# Minibinder design against a Perkinsus peptidylprolyl isomerase

Target: MESVDSIIETSKAYKADANEYFKTGNYKKALFKYHLALNQLRVLRDPKGQKSEAEAMASMVSPSGEGAPAPTRPEDLADIKELKRTIHLNMANCYCKEEKFKKGVEAATRSIELQPTVKAYYRRAVAWIGRGDYDAAMSDLKEAASLDPTDRSVKAEMDVVERKRKAEVARQRKQLAGMFGRP

Starting binder: DLTMRTLLERMARAFERSSDNDDDDEAIREAARRLSREIARSGNSPEEKRLMAEAVRDFLELARDDDRD

Folding the sequences together gives this model.
Amino acid sequence: MESVDSIIETSKAYKADANEYFKTGNYKKALFKYHLALNQLRVLRDPKGQKSEAEAMASMVSPSGEGAPAPTRPEDLADIKELKRTIHLNMANCYCKEEKFKKGVEAATRSIELQPTVKAYYRRAVAWIGRGDYDAAMSDLKEAASLDPTDRSVKAEMDVVERKRKAEVARQRKQLAGMFGRP
Amino acid sequence: DLTMRTLLERMARAFERSSDNDDDDEAIREAARRLSREIARSGNSPEEKRLMAEAVRDFLELARDDDRD
């Protein structure tokens, strides 16, 4: 029977493999390993699920005759939450490197839902920039700045977004001026 | 019935075969197609099937030719 600790350690091992692929720029293979790491944690029963006593008893035994272990210790719950949070964050980074910005937004969002962090808001903002949604990017950068007002990368990225917004407005004005055919 | 553990073992094995064959993703696609059929025919609960199908879809999407957003 596989224990909670064994399942967590396997997830950590897949995440470590993914990190090595990321360091070498192999983001597709990194993503595959991050998905293995994330899905490994799905072997565990969800500790937040609410069930009647009858449903809880019925669900303690898997169809294979082996019960899926449920994490009960606070340190295991904290490890699982931190693993999920950082895996999603790292996946968002990989998706952005692959220019899959919709997936990048989704992954960063899942990281934020587990725990709001400067890095996760920053990463989602990068994904929004890639999608051309500068208002959404600025909103996320403001959230990141509220968590750490001294973060220089966040401030620098806010300046980048504002410059891109201004350039887009200027381009639209020039295009409109040309459409009216001023003699 | 299929377990998430068995699914993940098969996908990990397919990943290693793909890597050994100059990143030819056919092993991953074949494993994903086979797993999808097994999930559909299994006696697993609807929630178990949904979770496993999501995992397979994610792995299959990574194995396709890149089609950027």

Nothing here has been assayed: all structures and effects on binding are model predictions.

## Helix 1 and the periphery

The first trial combines binder changes M4->I and E48->K. M4, in helix 1, packs against target V43, while E48, in helix 3, has no stable contact. With both introduced, predicted affinity falls. I4 still meets V43 and K48 only grazes target S64, but binder S19 and D23 lose their polar links to target K29. Neither change can be blamed individually.

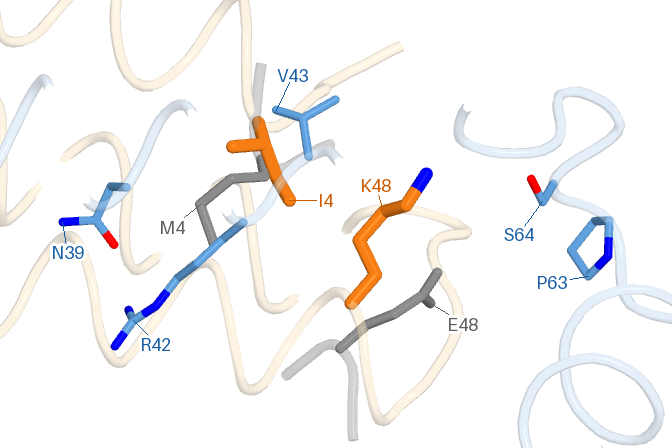
M4->I and E48->K near target V43 and S64, with old side chains gray, new ones orange and target residues blue. Dashes in these pictures mark polar contacts in a single prediction; only those that persist from model to model count as bonds in the text.

Next come M11->Y and N44->F. Binder M11, in helix 1, rests on target F32, and loop residue N44 makes no lasting contact. The variant is predicted to be strongly affinity-lowering. It cannot be placed reliably on the target, so crowding by the tyrosine ring is only a guess, and F44 may contribute.

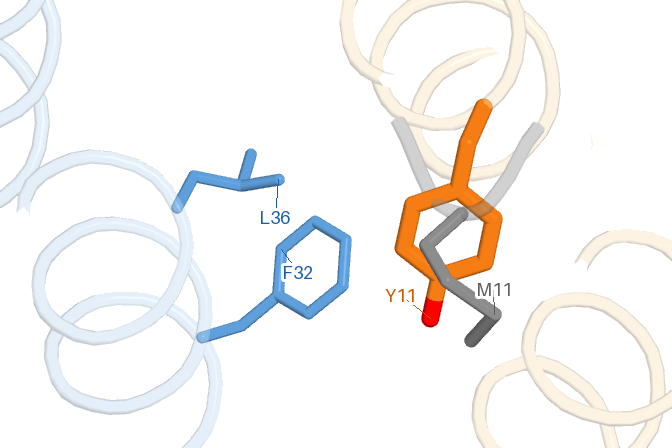
M11->Y near target F32 and L36.

## Helix 3 at target F32, H35 and L36

F59->G removes a binder ring that lies against target F32, H35 and L36. My read of the prediction is a probable loss in affinity. G59 hardly reaches F32 and H35, and although helix 1 gains contacts, salt bridges to target K28, K29 and K103 disappear. Glycine likely leaves this largely nonpolar patch uncovered and may loosen the helix.

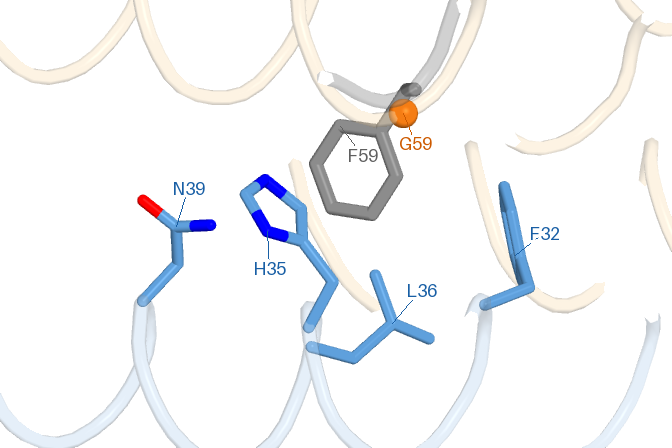
F59->G beside target F32, H35 and L36.

F59->Y adds a hydroxyl to the same ring. With the incumbent (the best design so far) as baseline, it lowers predicted affinity sharply. Y59 hydrogen-bonds to target N39 and the backbone of H35 and L36, but no longer packs against F32 or L36. The new bonds apparently cannot repay the lost hydrophobic contact.

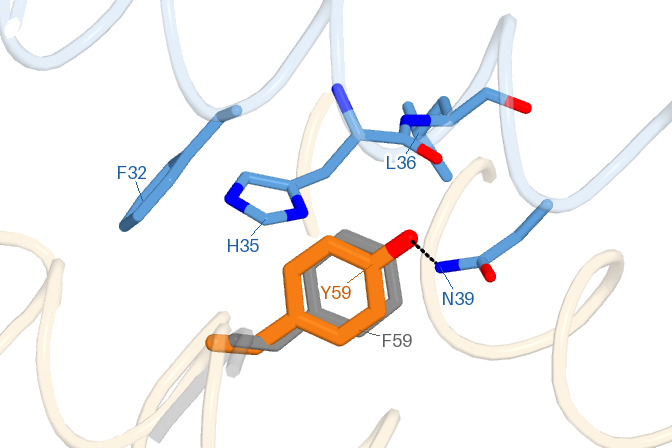
F59->Y among target F32, H35, L36 and N39.

## Helix 1 and the chain ends

This trial pairs D1->E with F15->W. Binder D1 has no regular partner, while F15, in helix 1, touches target Y21, K29, F32 and K33. Here is what the pair does in the model: it lowers affinity. E1 stays free, and W15 keeps only K29 and F32. The larger ring may fit less well, though it is not tested alone.

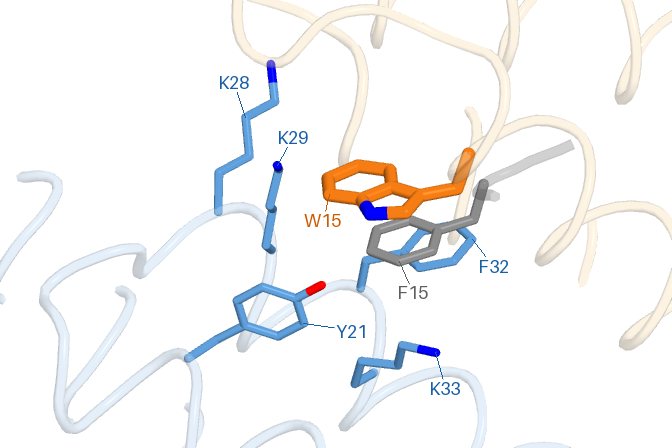
F15->W near target Y21, K29, F32 and K33.

D66->Y alters a residue in the binder's C-terminal tail that has no consistent target contact. It seems to diminish predicted affinity. Y66 settles against target K28 and E98, but helix 1 loses links to target Y21, K29 and K33. The gain at the tail may come at the expense of that helix's seating.

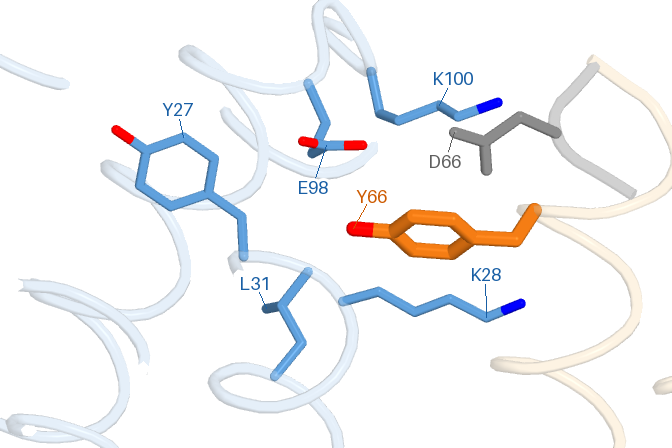
D66->Y near target K28 and E98.

Binder T3, near the N-terminus, also lacks a steady partner. With T3->I introduced, modelled affinity drops steeply. I3 makes no stable contact either, and binder S19 and D23 let go of target K29. Milder setbacks lose those same links, so the contacts do not explain the size of this one.

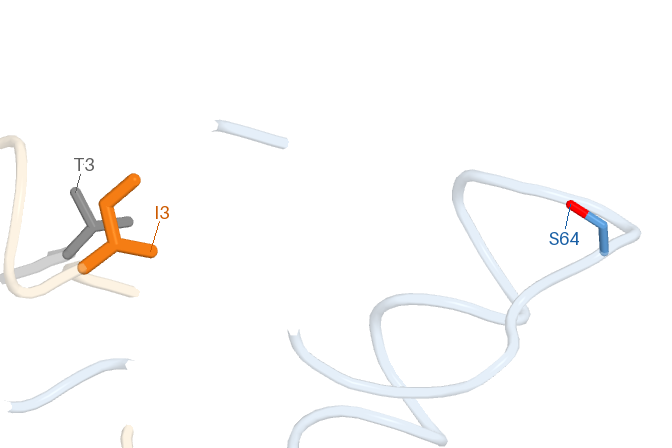
T3->I with target S64 nearby.

M11->Q puts a polar amide where the binder's methionine meets target F32. The variant is classed as strongly affinity-lowering in the prediction. Q11 only brushes target F32 and L36, and binder F15 loses target Y21 and K33. This site probably prefers a flexible, nonpolar side chain, which would also fit the earlier tyrosine variant.

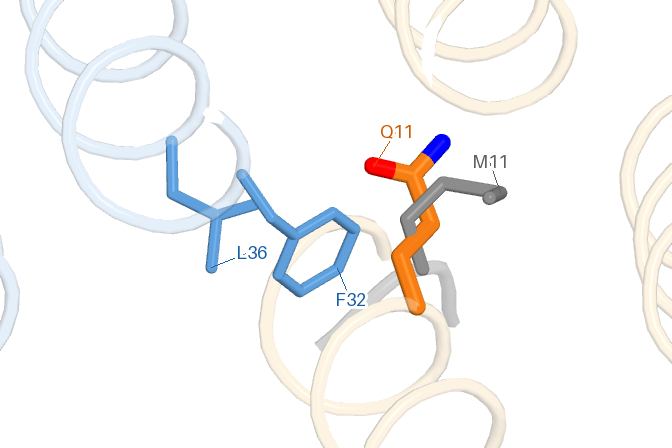
M11->Q near target F32 and L36.

## Helix 3 and its neighbours

F59->L swaps the binder's ring on target F32, H35 and L36 for a smaller aliphatic group. My read of the model is a probable gain in affinity, and this variant becomes the incumbent. L59 keeps the same partners. Helix 1 rearranges its contacts: binder R5, L8 and F15 gain target T10, Y14 and K28 respectively, while M11 leaves target F32 and F15 leaves Y21 and K33. Leucine plausibly covers the patch while letting the helices seat better.

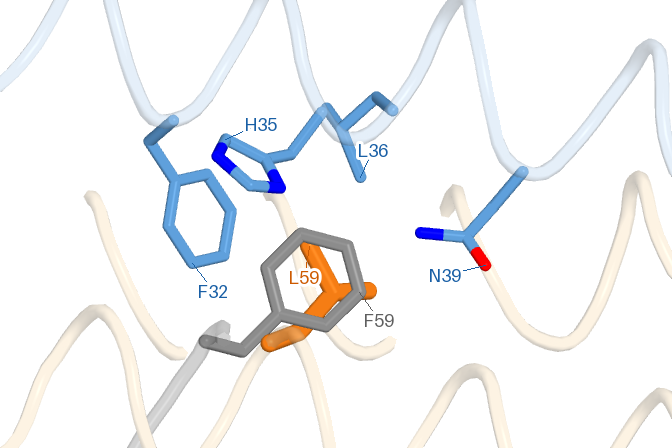
F59->L against target F32, H35 and L36.

R5->K and L62->A are then tried together. Binder R5, in helix 1, forms a salt bridge with target E2 and hydrogen bonds with S6 and T10, while L62, in helix 3, contacts target L31, F32 and H35. Relative to the incumbent, the pair raises predicted affinity, so both join L59 in the new incumbent.

K5 merely skims target E2, T10 and Q40, and A62 retains only H35. However, binder M4 gains target R42, and binder D69 gains a backbone hydrogen bond with target E99 and a salt bridge with R131. Trimming the side chains may let other parts approach, but the credit cannot be divided between the changes.

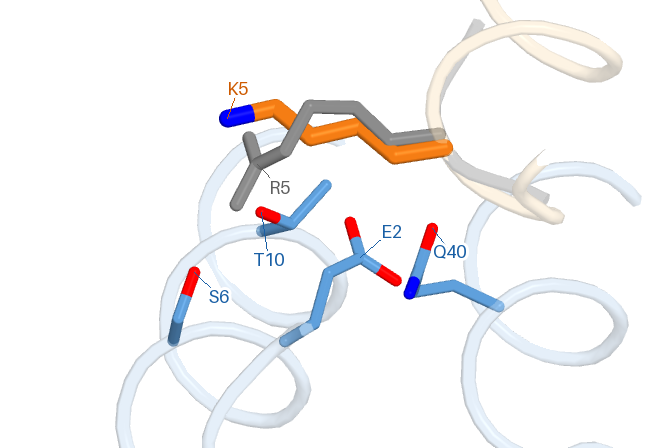
R5->K near target E2, S6, T10 and Q40.

L59->A shortens the binder leucine that covers target F32, H35 and L36. The modelled effect is a large drop in affinity. A59 reaches only F32, and binder D58 trades its hydrogen bonds to target H35 and N39 for a salt bridge with R42. Across the variants, position 59 appears to need nonpolar bulk, with leucine fitting best.

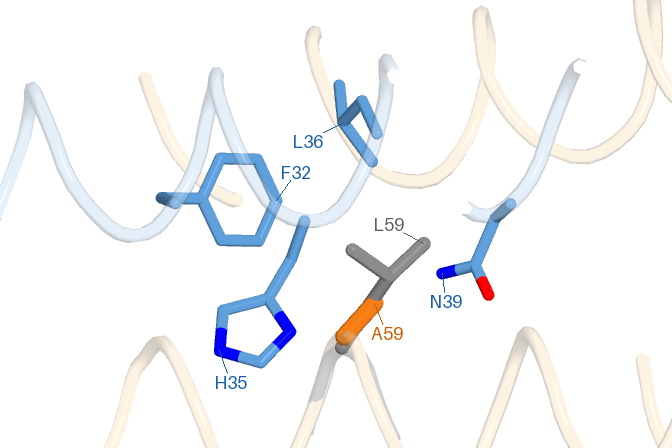
L59->A beside target F32, H35 and L36.

Next are A55->V and D66->S. Binder A55, in helix 3, sits against target N39, and D66 now just grazes target K100. Together they seem to weaken predicted binding. V55 additionally reaches target R42 and S66 rests on K28, but binder M4, L8 and D69 lose their links to target R42, Y14 and E99 respectively. Valine may crowd a close approach, though the tail change could equally be responsible.

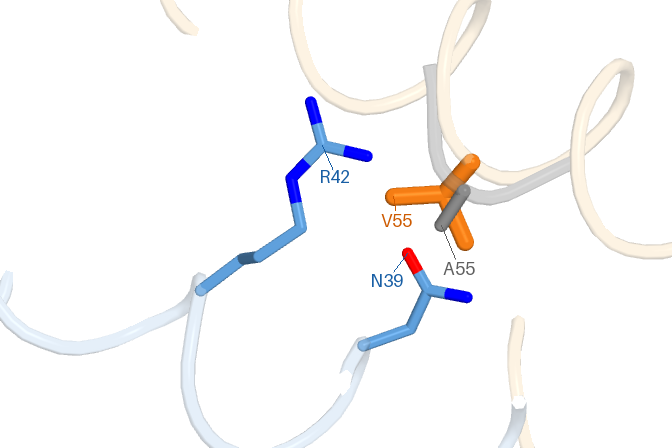
A55->V beside target N39 and R42.

Binder A31, in helix 2, makes no persistent contact with the target. With A31->E introduced, computed affinity holds about steady, and the incumbent stays. E31 also has no partner, although binder E61 gains a salt bridge with target K103. The position probably tolerates charge because it lies outside the interface.

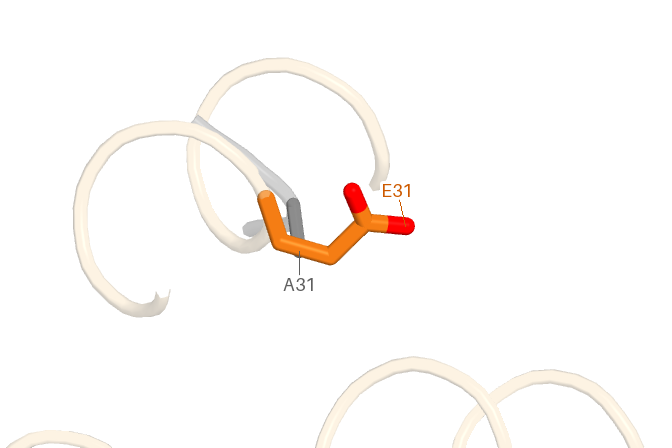
A31->E, with no target residue close enough to be drawn.

A63->V enlarges a binder residue in helix 3 that touches target F32 and hydrogen-bonds to K28 through backbone. The variant is predicted to be affinity-lowering. V63 keeps F32 but loses the hydrogen bond, and the binder shifts. Binder M11 and F15 regain earlier contacts, while L8 loses target Y14 and D58 its bonds to H35 and N39. The branched side chain is likely too large for this spot.

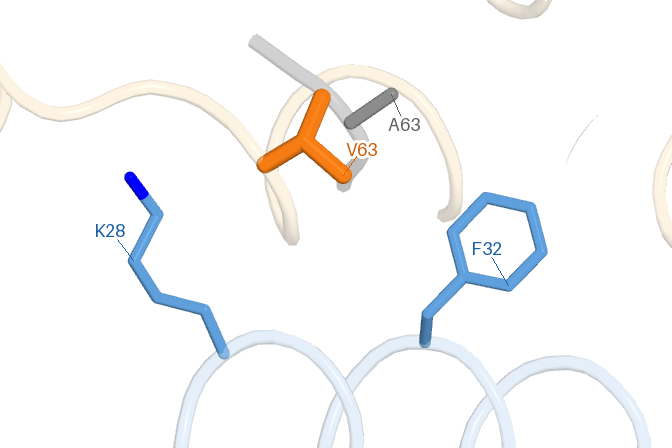
A63->V near target K28 and F32.

## Helix 1 at target N39 and Q40

L8->R puts a charge where the binder's leucine nestles among target Y14, L36, N39 and Q40. I read the prediction as a probable large loss in affinity. R8 hydrogen-bonds to N39 and Q40 but gives up Y14, and binder M4, A55 and D58 lose target R42, N39 and H35 respectively. A long, charged side chain is probably costly to bury here.

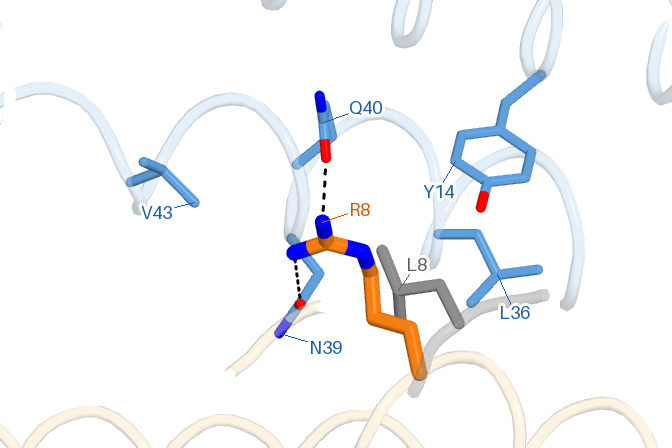
L8->R among target Y14, L36, N39 and Q40.

L8->Y places an aromatic ring among those same target residues. Against the incumbent, it lowers predicted affinity greatly. Y8 keeps leucine's partners and adds hydrogen bonds to the backbone of target N39 and Q40, yet binder M4, A55 and D58 suffer the same losses as with arginine. That shared pattern suggests larger, polar-tipped side chains disturb the neighbouring packing.

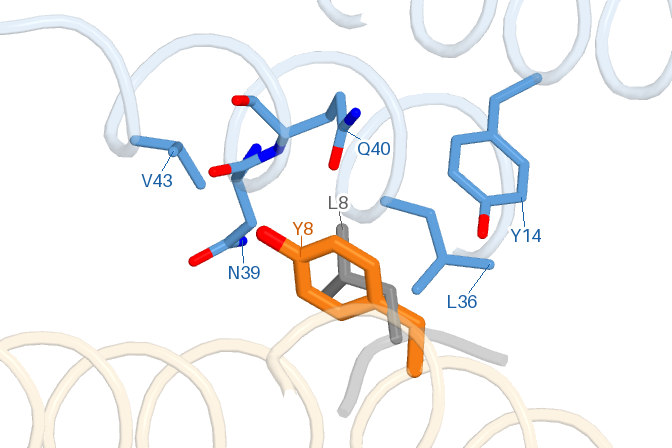
L8->Y among target Y14, L36, N39 and Q40.

## What the target wants

The best design carries R5->K, F59->L and L62->A, and is predicted to bind better than the start, with a confidently modelled interface.

Final binder: DLTMKTLLERMARAFERSSDNDDDDEAIREAARRLSREIARSGNSPEEKRLMAEAVRDLLEAARDDDRD

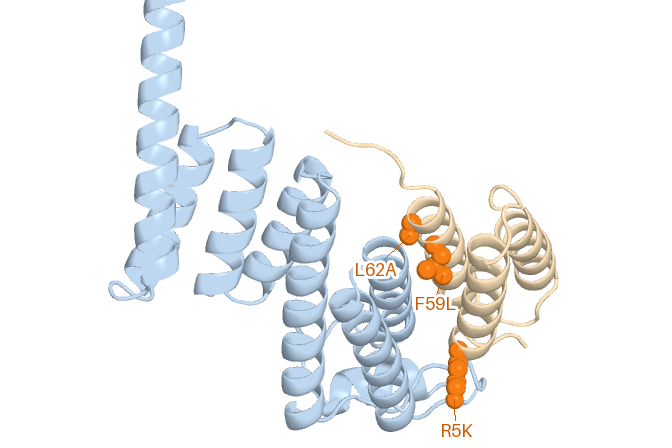
The final complex, with the target pale blue, the binder pale orange and side chains that differ from the start as orange spheres.

The predictions favor medium-sized, nonpolar side chains at the centre: binder L59 on target F32, H35 and L36, and binder L8 among target Y14, L36, N39 and Q40. Binder F15 and I28 also cover target F32, and M4 reaches target Q40, R42 and V43. Methionine is favored at binder position 11, although its direct contact is absent from the final model. Alanine suits binder position 63, and possibly 55 and 62, where the evidence comes only from paired changes.

Around this core, the favored design sets acidic side chains against basic and polar ones. Binder D20 pairs with target K29, E54 with R42, D58 with H35 and N39, D65 with K100 and K103, and D69 with R131. Most of these are untested by substitution.

The predictions argue against tyrosine or arginine at binder position 8, tyrosine or very small residues at 59, glutamine at 11, valine at 63 and tyrosine at 66. They give no reason to trade a snug nonpolar fit for extra hydrogen bonds, and T3->I warns that even a residue with no steady target contact can matter.